User: The target is a carrier domain-containing protein from Dictyobacter.

Target sequence: MTHNSREQDIYPRVATIIRHQVDEDDEITLDTDLLTDLGIESLSFIEIGLAMEKAFGQQFPIADLKRCTTVGDLVQLVIKKVPEEEAASK

Starting minibinder: PSLSVKRLVKKVRKEFNKIADEIIEIADQIVEELGPENEEEQELVLRIAEEILKALVIIFRDWKKKLREADENQ

Here is the predicted structure of the unmutated complex.
């Protein structure tokens, strides 16, 4: 099992959360840099973490979120913390 | 929202980011001072910091919502 298939399932949900939390209609890809491309800093990381908690049923502490550089890193964090059965069902 | 409201939101968001960073830094300093033998106290400090950060987000969201509502009603 490659991370790419789970990545494809989870990415749209993460991208939607990011678009709703940042006040701009930016194009987002897996390679999009959270800080330099989207201006995501500590306050926005906390906002995204709360939205992801609601969407995926798992807590995302700020320390884990701030280690993420790209949108793809956030997707991988979700893959790591969310059981495969729950993520696939949506 | 008006251009002046958008600029104000951006400015206040930047200040809230600075506050969040300071809270994280203080929590990290306290955890370091406690040392690894005080794991329960370290966990408590980090949990308190998380609650303060969540409260900060809620305050910012509520302020932003009220500001936009006031602007739309003018």
């Amino acid at each position: 099992m490659t991370h790419n298939s789970r990545e494809q399932d989870i990415y749209p949900r993460v991208a939607t959360i990011i678009r709703h939390q940042v006040d701009e209609d930016d194009e987002i890809t897996l390679d999009t840099d959270l800080l330099t491309d989207l201006g995501i800093e500590s306050l926005s990381f906390i906002e995204i973490g709360l939205a992801m908690e609601k969407a995926f049923g798992q807590q995302f502490p700020i320390a884990d979120l701030k280690r993420c550089t790209t949108v793809g890193d956030l997707v991988q964090l979700v893959i790591k913390k969310v059981p495969e059965e729950e993520a696939a069902s949506k | 929202p008006s251009l002046s409201v958008k600029r104000l939101v951006k400015k206040v968001r930047k200040e809230f980011n600075k506050i969040a960073d300071e809270i994280i830094e203080i929590a990290d300093q306290i955890v370091e001072e406690l040392g690894p033998e005080n794991e329960e106290e370290q966990e408590l400090v980090l949990r308190i910091a998380e609650e303060i950060l969540k409260a900060l987000v809620i305050i910012f969201r509520d302020w932003k919502k009220k500001l936009r509502e006031a602007d739309e009603n003018q």

Reply: All effects on binding are estimated from computed structures and have not been tested experimentally.

User: Does binding get worse or better with the F16M/N17F mutant?

Reply: Much worse, most likely. In the starting binder, Phe16 rests against target Leu43, while Asn17 touches target Glu41 and Leu43 and hydrogen-bonds to the backbone of Ser42 and Leu43. Phenylalanine cannot make those bonds, but the mutant has no reliable modeled placement, and neither substitution can be singled out.

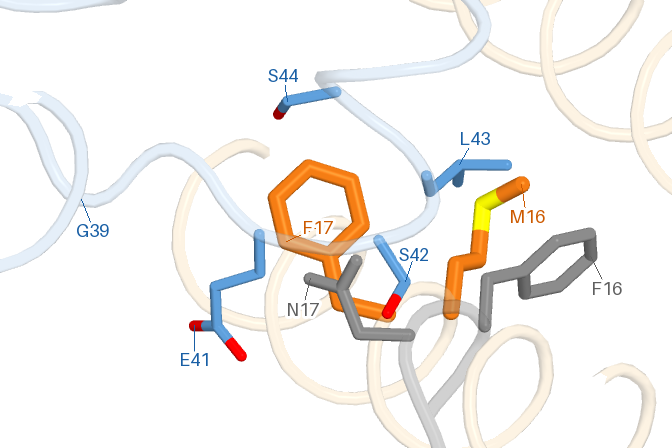
F16M/N17F near target Glu41, Ser42 and Leu43, with old side chains gray, new ones orange and target residues blue. Here and below, any dashes link polar atoms that lie close in one sampled model; some don't hold up in repeat predictions, and the text doesn't count them.

User: Does L56F/V57S sacrifice binding strength?

Reply: Yes, a great deal of predicted strength. Binder Leu56 lies against target Leu43, and binder Val57 against target Ile46 and Glu47. Adding bulk and a hydroxyl may disturb this largely hydrophobic patch, though the mutant's position is too uncertain to tell.

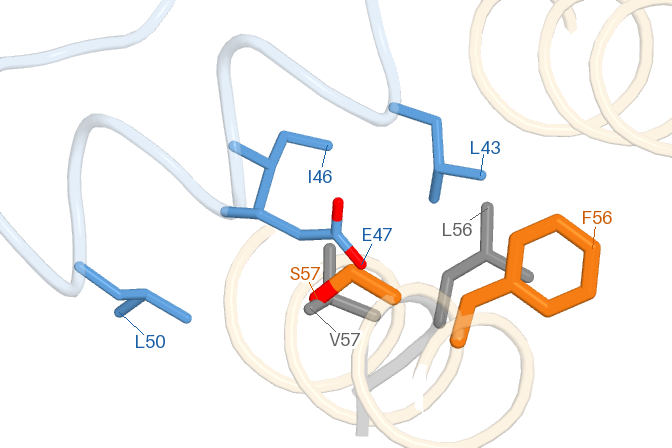
L56F/V57S beside target Leu43, Ile46, Glu47 and Leu50.

User: Does R61Q bring about stronger binding than the parent sequence has?

Reply: Yes, stronger binding is predicted. Binder Arg61 only grazes target Gln21, Glu47 and Leu50. Glutamine hydrogen-bonds to the first two and nestles against Glu47, suggesting that a shorter polar side chain fits better. Binder Arg13 also gains a hydrogen bond to target Ser44. This mutant becomes the parent sequence.

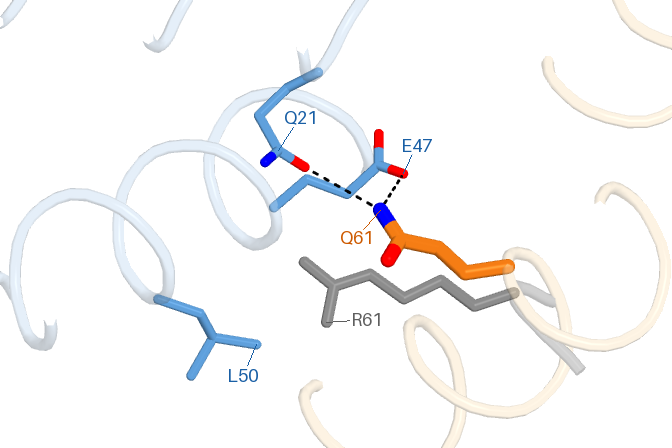
R61Q with target Gln21, Glu47 and Leu50.

User: Compare V57N/F60L with the parent sequence: which binds more tightly?

Reply: The parent, by a wide predicted margin. Its Val57 contacts target Leu43, Ile46, Glu47 and Leu50, and its Phe60 covers target Leu43. The mutant cannot be placed with confidence; an amide among hydrophobic residues, the missing ring, or both could be responsible.

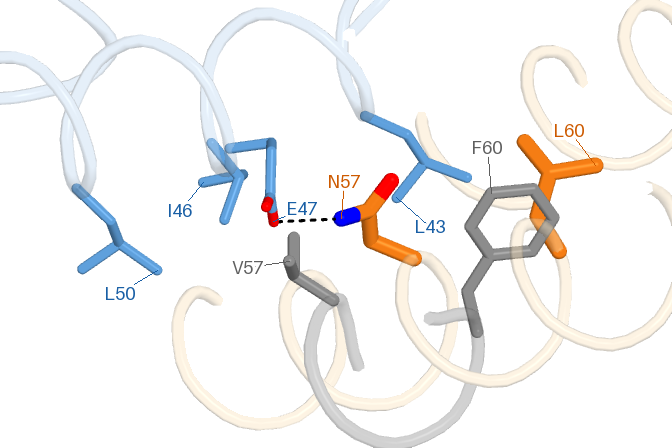
V57N/F60L facing target Leu43, Ile46, Glu47 and Leu50.

User: Which better describes F16I/A20K: a stronger binder than the parent sequence, or a weaker one?

Reply: A far weaker one in the model, with no dependable bound arrangement. The binder loses the Phe16 ring that meets target Leu43, and lysine may crowd the space where its small Ala20 brushes target Ser42 and Leu43.

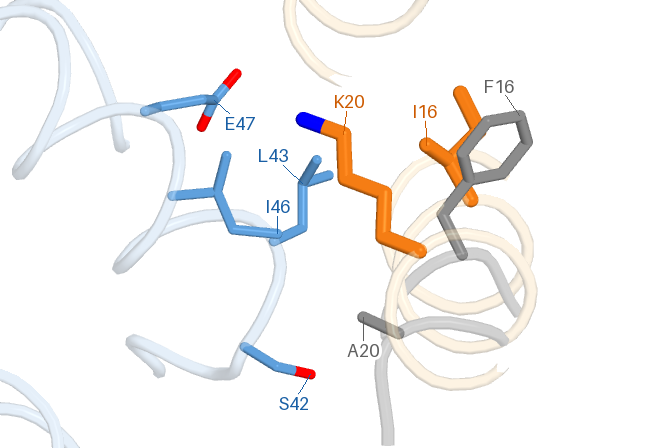
F16I/A20K near target Ser42, Leu43, Ile46 and Glu47.

User: True or false: D21S/E50L strengthens binding.

Reply: False; predicted binding gets much weaker. At binder position 21, serine keeps the hydrogen bond to target Ser42 and removes a like-charge encounter with Glu41, but forfeits the salt bridge to Lys66. At binder position 50, leucine loses glutamate's hydrogen bond to the target Ile62 backbone. Binder Asn17 also loosens its hold on target Ser42 and Leu43.

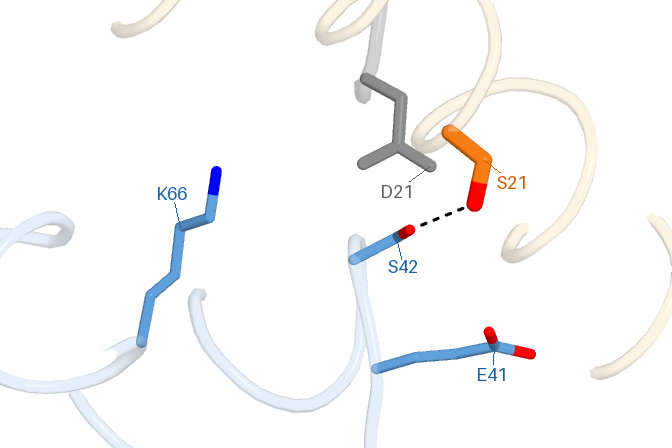
D21S with target Glu41, Ser42 and Lys66.

User: Is binding worse or better with K11A/E50D?

Reply: Much better, most likely. Binder Asp50 keeps the bond to the target Ile62 backbone and adds contact with Pro61. Binder Leu53 now reaches target Ile62, and binder Lys54 forms a salt bridge with target Glu53, although binder Asn17 and Leu56 lose some packing. Position 11 makes no lasting contact either way, so the shorter acid is the likelier, though unproven, cause. Both substitutions carry forward.

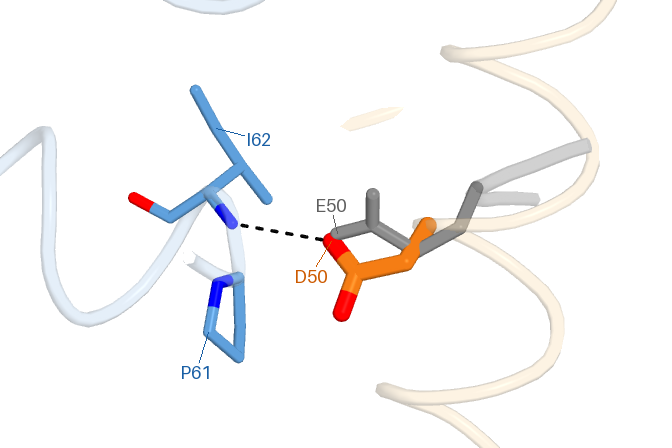
E50D beside target Pro61 and Ile62.

User: Does D28M/D50A cost binding strength?

Reply: Yes, the prediction shows a loss. Binder position 28 stays clear of the target, while alanine gives up Asp50's contacts with target Pro61 and Ile62. The recent gains at binder Leu53 and Lys54 vanish too, apparently outweighing new salt bridges from binder Lys64 and Arg68 to target Asp23.

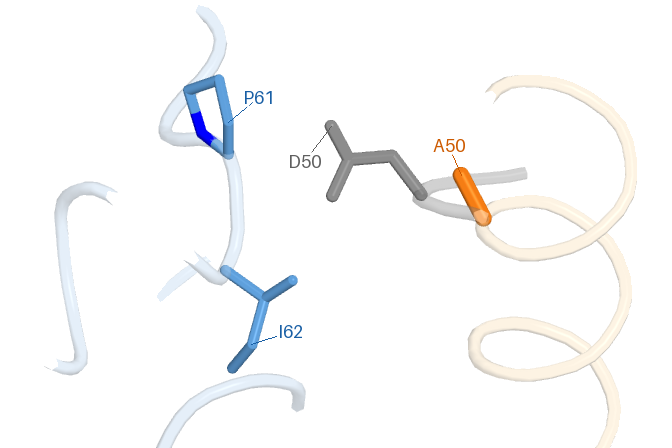
D50A beside target Pro61 and Ile62.

User: Does F16Y/L56A give stronger binding than the parent sequence?

Reply: No, modeled binding weakens sharply. Binder Tyr16 meets target Leu43 as phenylalanine does, and Ala56 loses only leucine's faint contact with that residue. These contacts do not explain so large a drop.

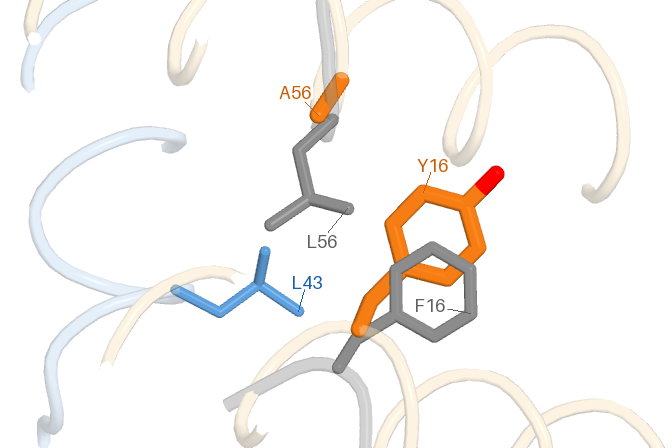
F16Y/L56A around target Leu43.

User: Which binds more tightly, R13S/V57E or the parent sequence?

Reply: The parent is predicted to, by far. Serine removes the side chain with which binder Arg13 hydrogen-bonds to target Ser44 and pairs with Glu47. Replacing binder Val57 with glutamate would put a charge among target Leu43, Ile46 and Leu50, beside the acidic Glu47. No trustworthy complex emerges.

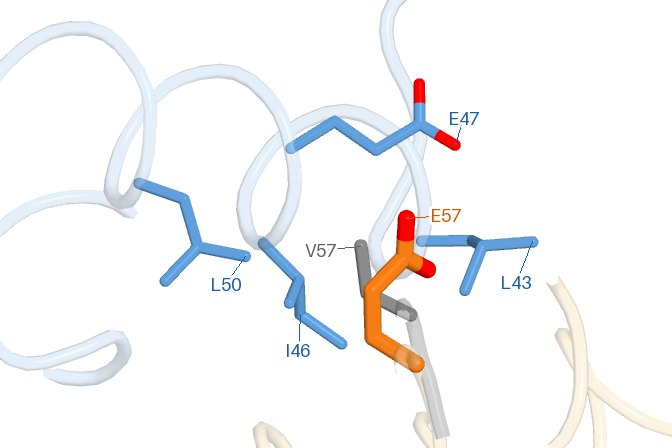
V57E facing target Leu43, Ile46, Glu47 and Leu50.

User: Is V57G/I58R a stronger binder than the parent sequence, or a weaker one?

Reply: A stronger one, as modeled. Binder Gly57 gives up most of valine's packing, but Arg58 leans on target Leu50, which Ile58 does not steadily reach. Binder Lys54 trades its salt bridge with target Glu53 for hydrogen bonds to target Gln59 and the Phe60 backbone, plus packing against Ile62. Glycine may let the helix settle differently without burying a polar group, but credit belongs to the pair, which joins the parent sequence.

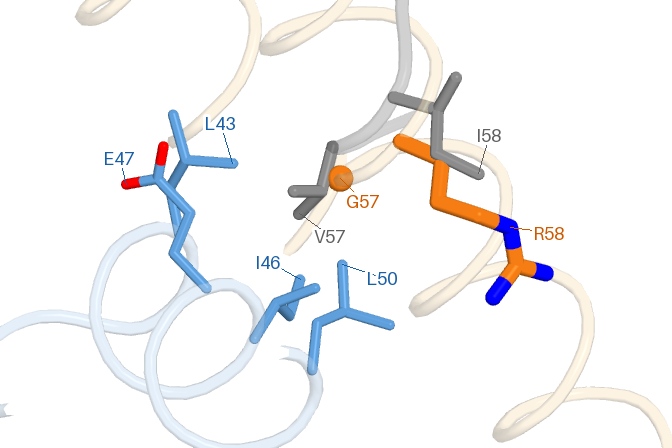
V57G/I58R with target Leu43, Ile46, Glu47 and Leu50.

User: True or false: L53D strengthens binding.

Reply: False; binding is expected to be far weaker. Binder Leu53 sits against target Ile46 and Ile62, and the mutant has no convincing placement. Burying a carboxylate against these hydrophobic side chains is probably costly.

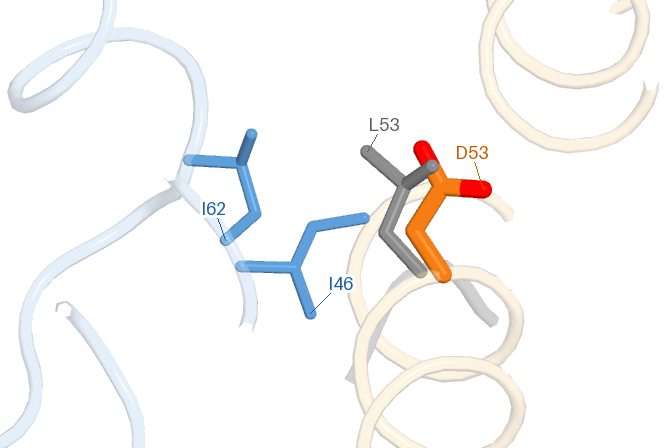
L53D near target Ile46 and Ile62.

User: Does binding get worse or better with D50F?

Reply: Far worse, most likely, and the modeled complex is unreliable. A phenyl ring cannot reproduce binder Asp50's hydrogen bond to the target Ile62 backbone and may be too bulky beside Pro61. The leucine and alanine mutants also lack that bond.

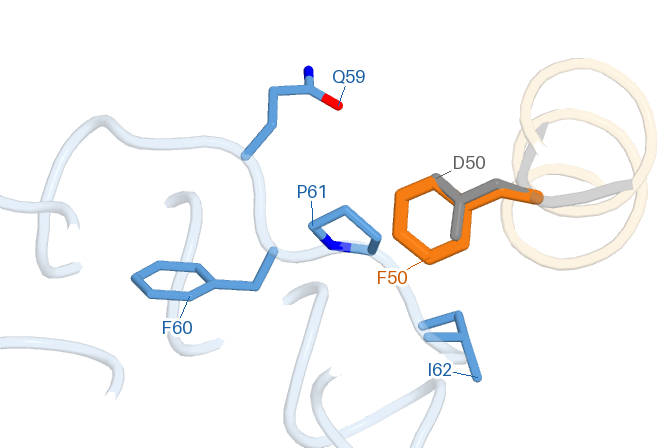
D50F, overlaid on the parent's pose, with target Gln59, Phe60, Pro61 and Ile62.

User: Does K54L sacrifice binding strength?

Reply: Yes, computed strength falls. Binder Leu54 keeps lysine's packing against target Leu50 and Ile62 but loses its hydrogen bonds to target Gln59 and the Phe60 backbone. Lysine's charged tip therefore seems to add something its hydrocarbon stem cannot.

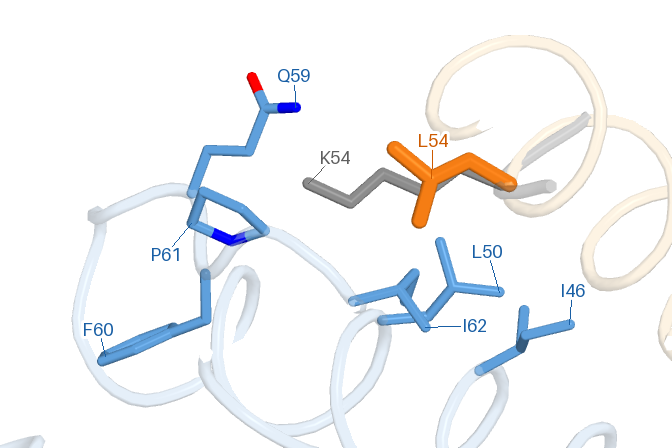
K54L among target Leu50, Gln59, Phe60 and Ile62.

User: Does F60Y bring about stronger binding?

Reply: No; predicted binding roughly matches the parent's. Either ring at binder position 60 lies against target Leu43 and Glu47. The hydroxyl adds no bond, and binder Phe16 slips off target Leu43. The parent keeps phenylalanine.

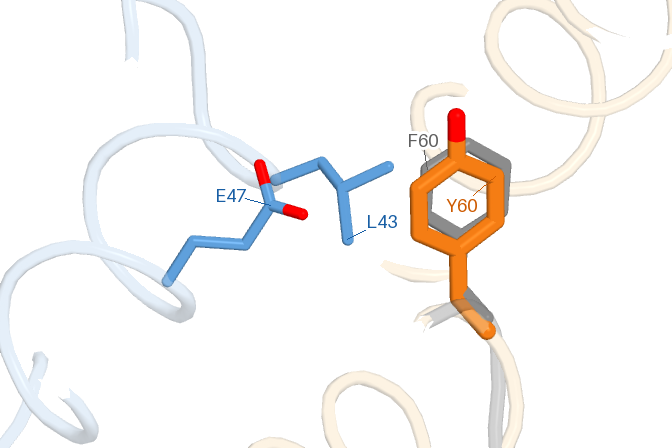
F60Y against target Leu43 and Glu47.

User: Compare R13S with the parent sequence: which binds more tightly?

Reply: Neither; the predictions look equivalent, and the parent stays. Binder Ser13 only skims target Leu43 and loses arginine's bonds to Ser44 and Glu47, so those appear dispensable. This points to V57E as the trouble in R13S/V57E, although that mutant has a different parent.

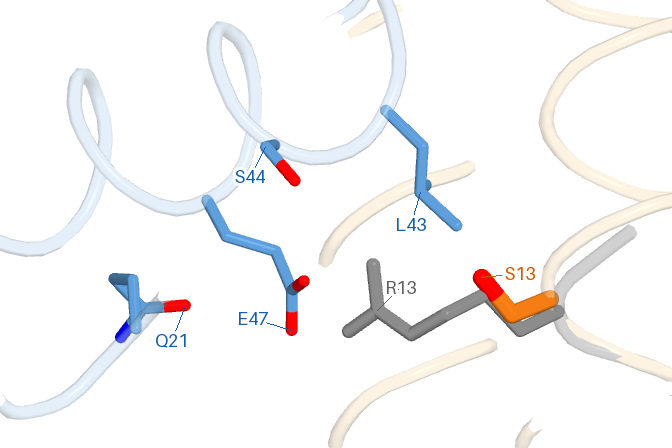
R13S near target Gln21, Leu43, Ser44 and Glu47.

User: Which describes N17F/D50F: a stronger binder or a weaker one?

Reply: A much weaker one by prediction, without a well-defined placement. The rings replace binder Asn17, bonded to target Glu41 and the Ser42 and Leu43 backbone, and binder Asp50, bonded to the target Ile62 backbone. D50F alone is already very damaging, so N17F's share is unknown.

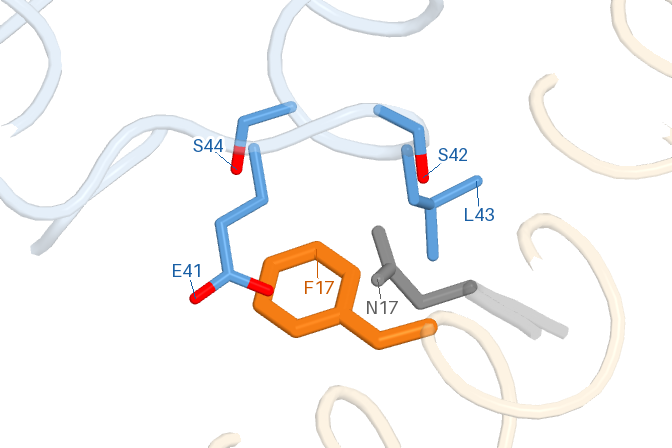
N17F with target Glu41, Ser42, Leu43 and Ser44.

User: True or false: K54E/Q61E strengthens binding.

Reply: False; computed binding drops steeply. Binder Glu54 still touches target Leu50 and bonds to Gln59, but loses target Phe60 and Ile62 and sits near target Glu53. Binder Glu61 presses against target Glu47, and binder Asn17 loses its bond to target Glu41. Repulsion between the acids is a plausible cause.

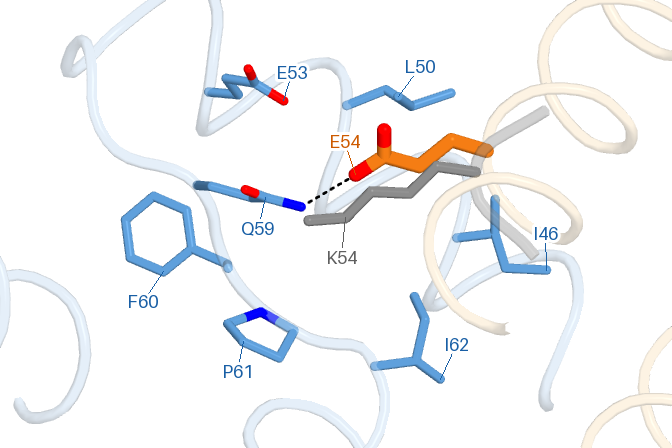
K54E among target Leu50, Glu53, Gln59, Phe60 and Ile62.

User: Which design is best overall?

Reply: The one carrying K11A/E50D/V57G/I58R/R61Q, which has a confidently modeled interface and is predicted to bind far better than the start.

Final sequence: PSLSVKRLVKAVRKEFNKIADEIIEIADQIVEELGPENEEEQELVLRIADEILKALGRIFQDWKKKLREADENQ

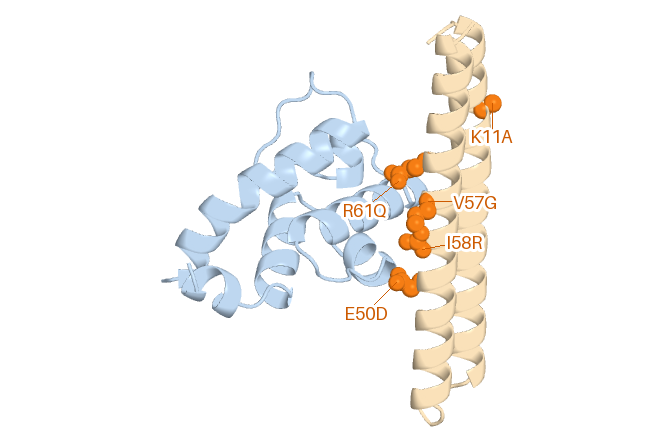
The final complex, with the target pale blue, the binder pale orange and side chains that differ from the start as orange spheres.

User: What does this target want from a binder?

Reply: The predictions favor hydrophobic cover for target Leu43, Ile46 and Ile62, supplied by binder Phe16, Leu53 and an aromatic ring at 60. Around that, they favor hydrogen bonds to the target's backbone: from binder Asp50 to Ile62, from binder Lys54 to Phe60, and from binder Asn17 to Ser42 and Leu43, though position 17 is never tested alone. They also prefer glutamine to arginine at binder position 61, and the binder's Gly57/Arg58 pair near target Leu50. Binder Arg13 appears optional.

They disfavor an acid at binder position 53, nonpolar replacements at 50 or 54 and, judging only from paired substitutions, polar side chains at 57 or new acids facing target Glu47 and Glu53.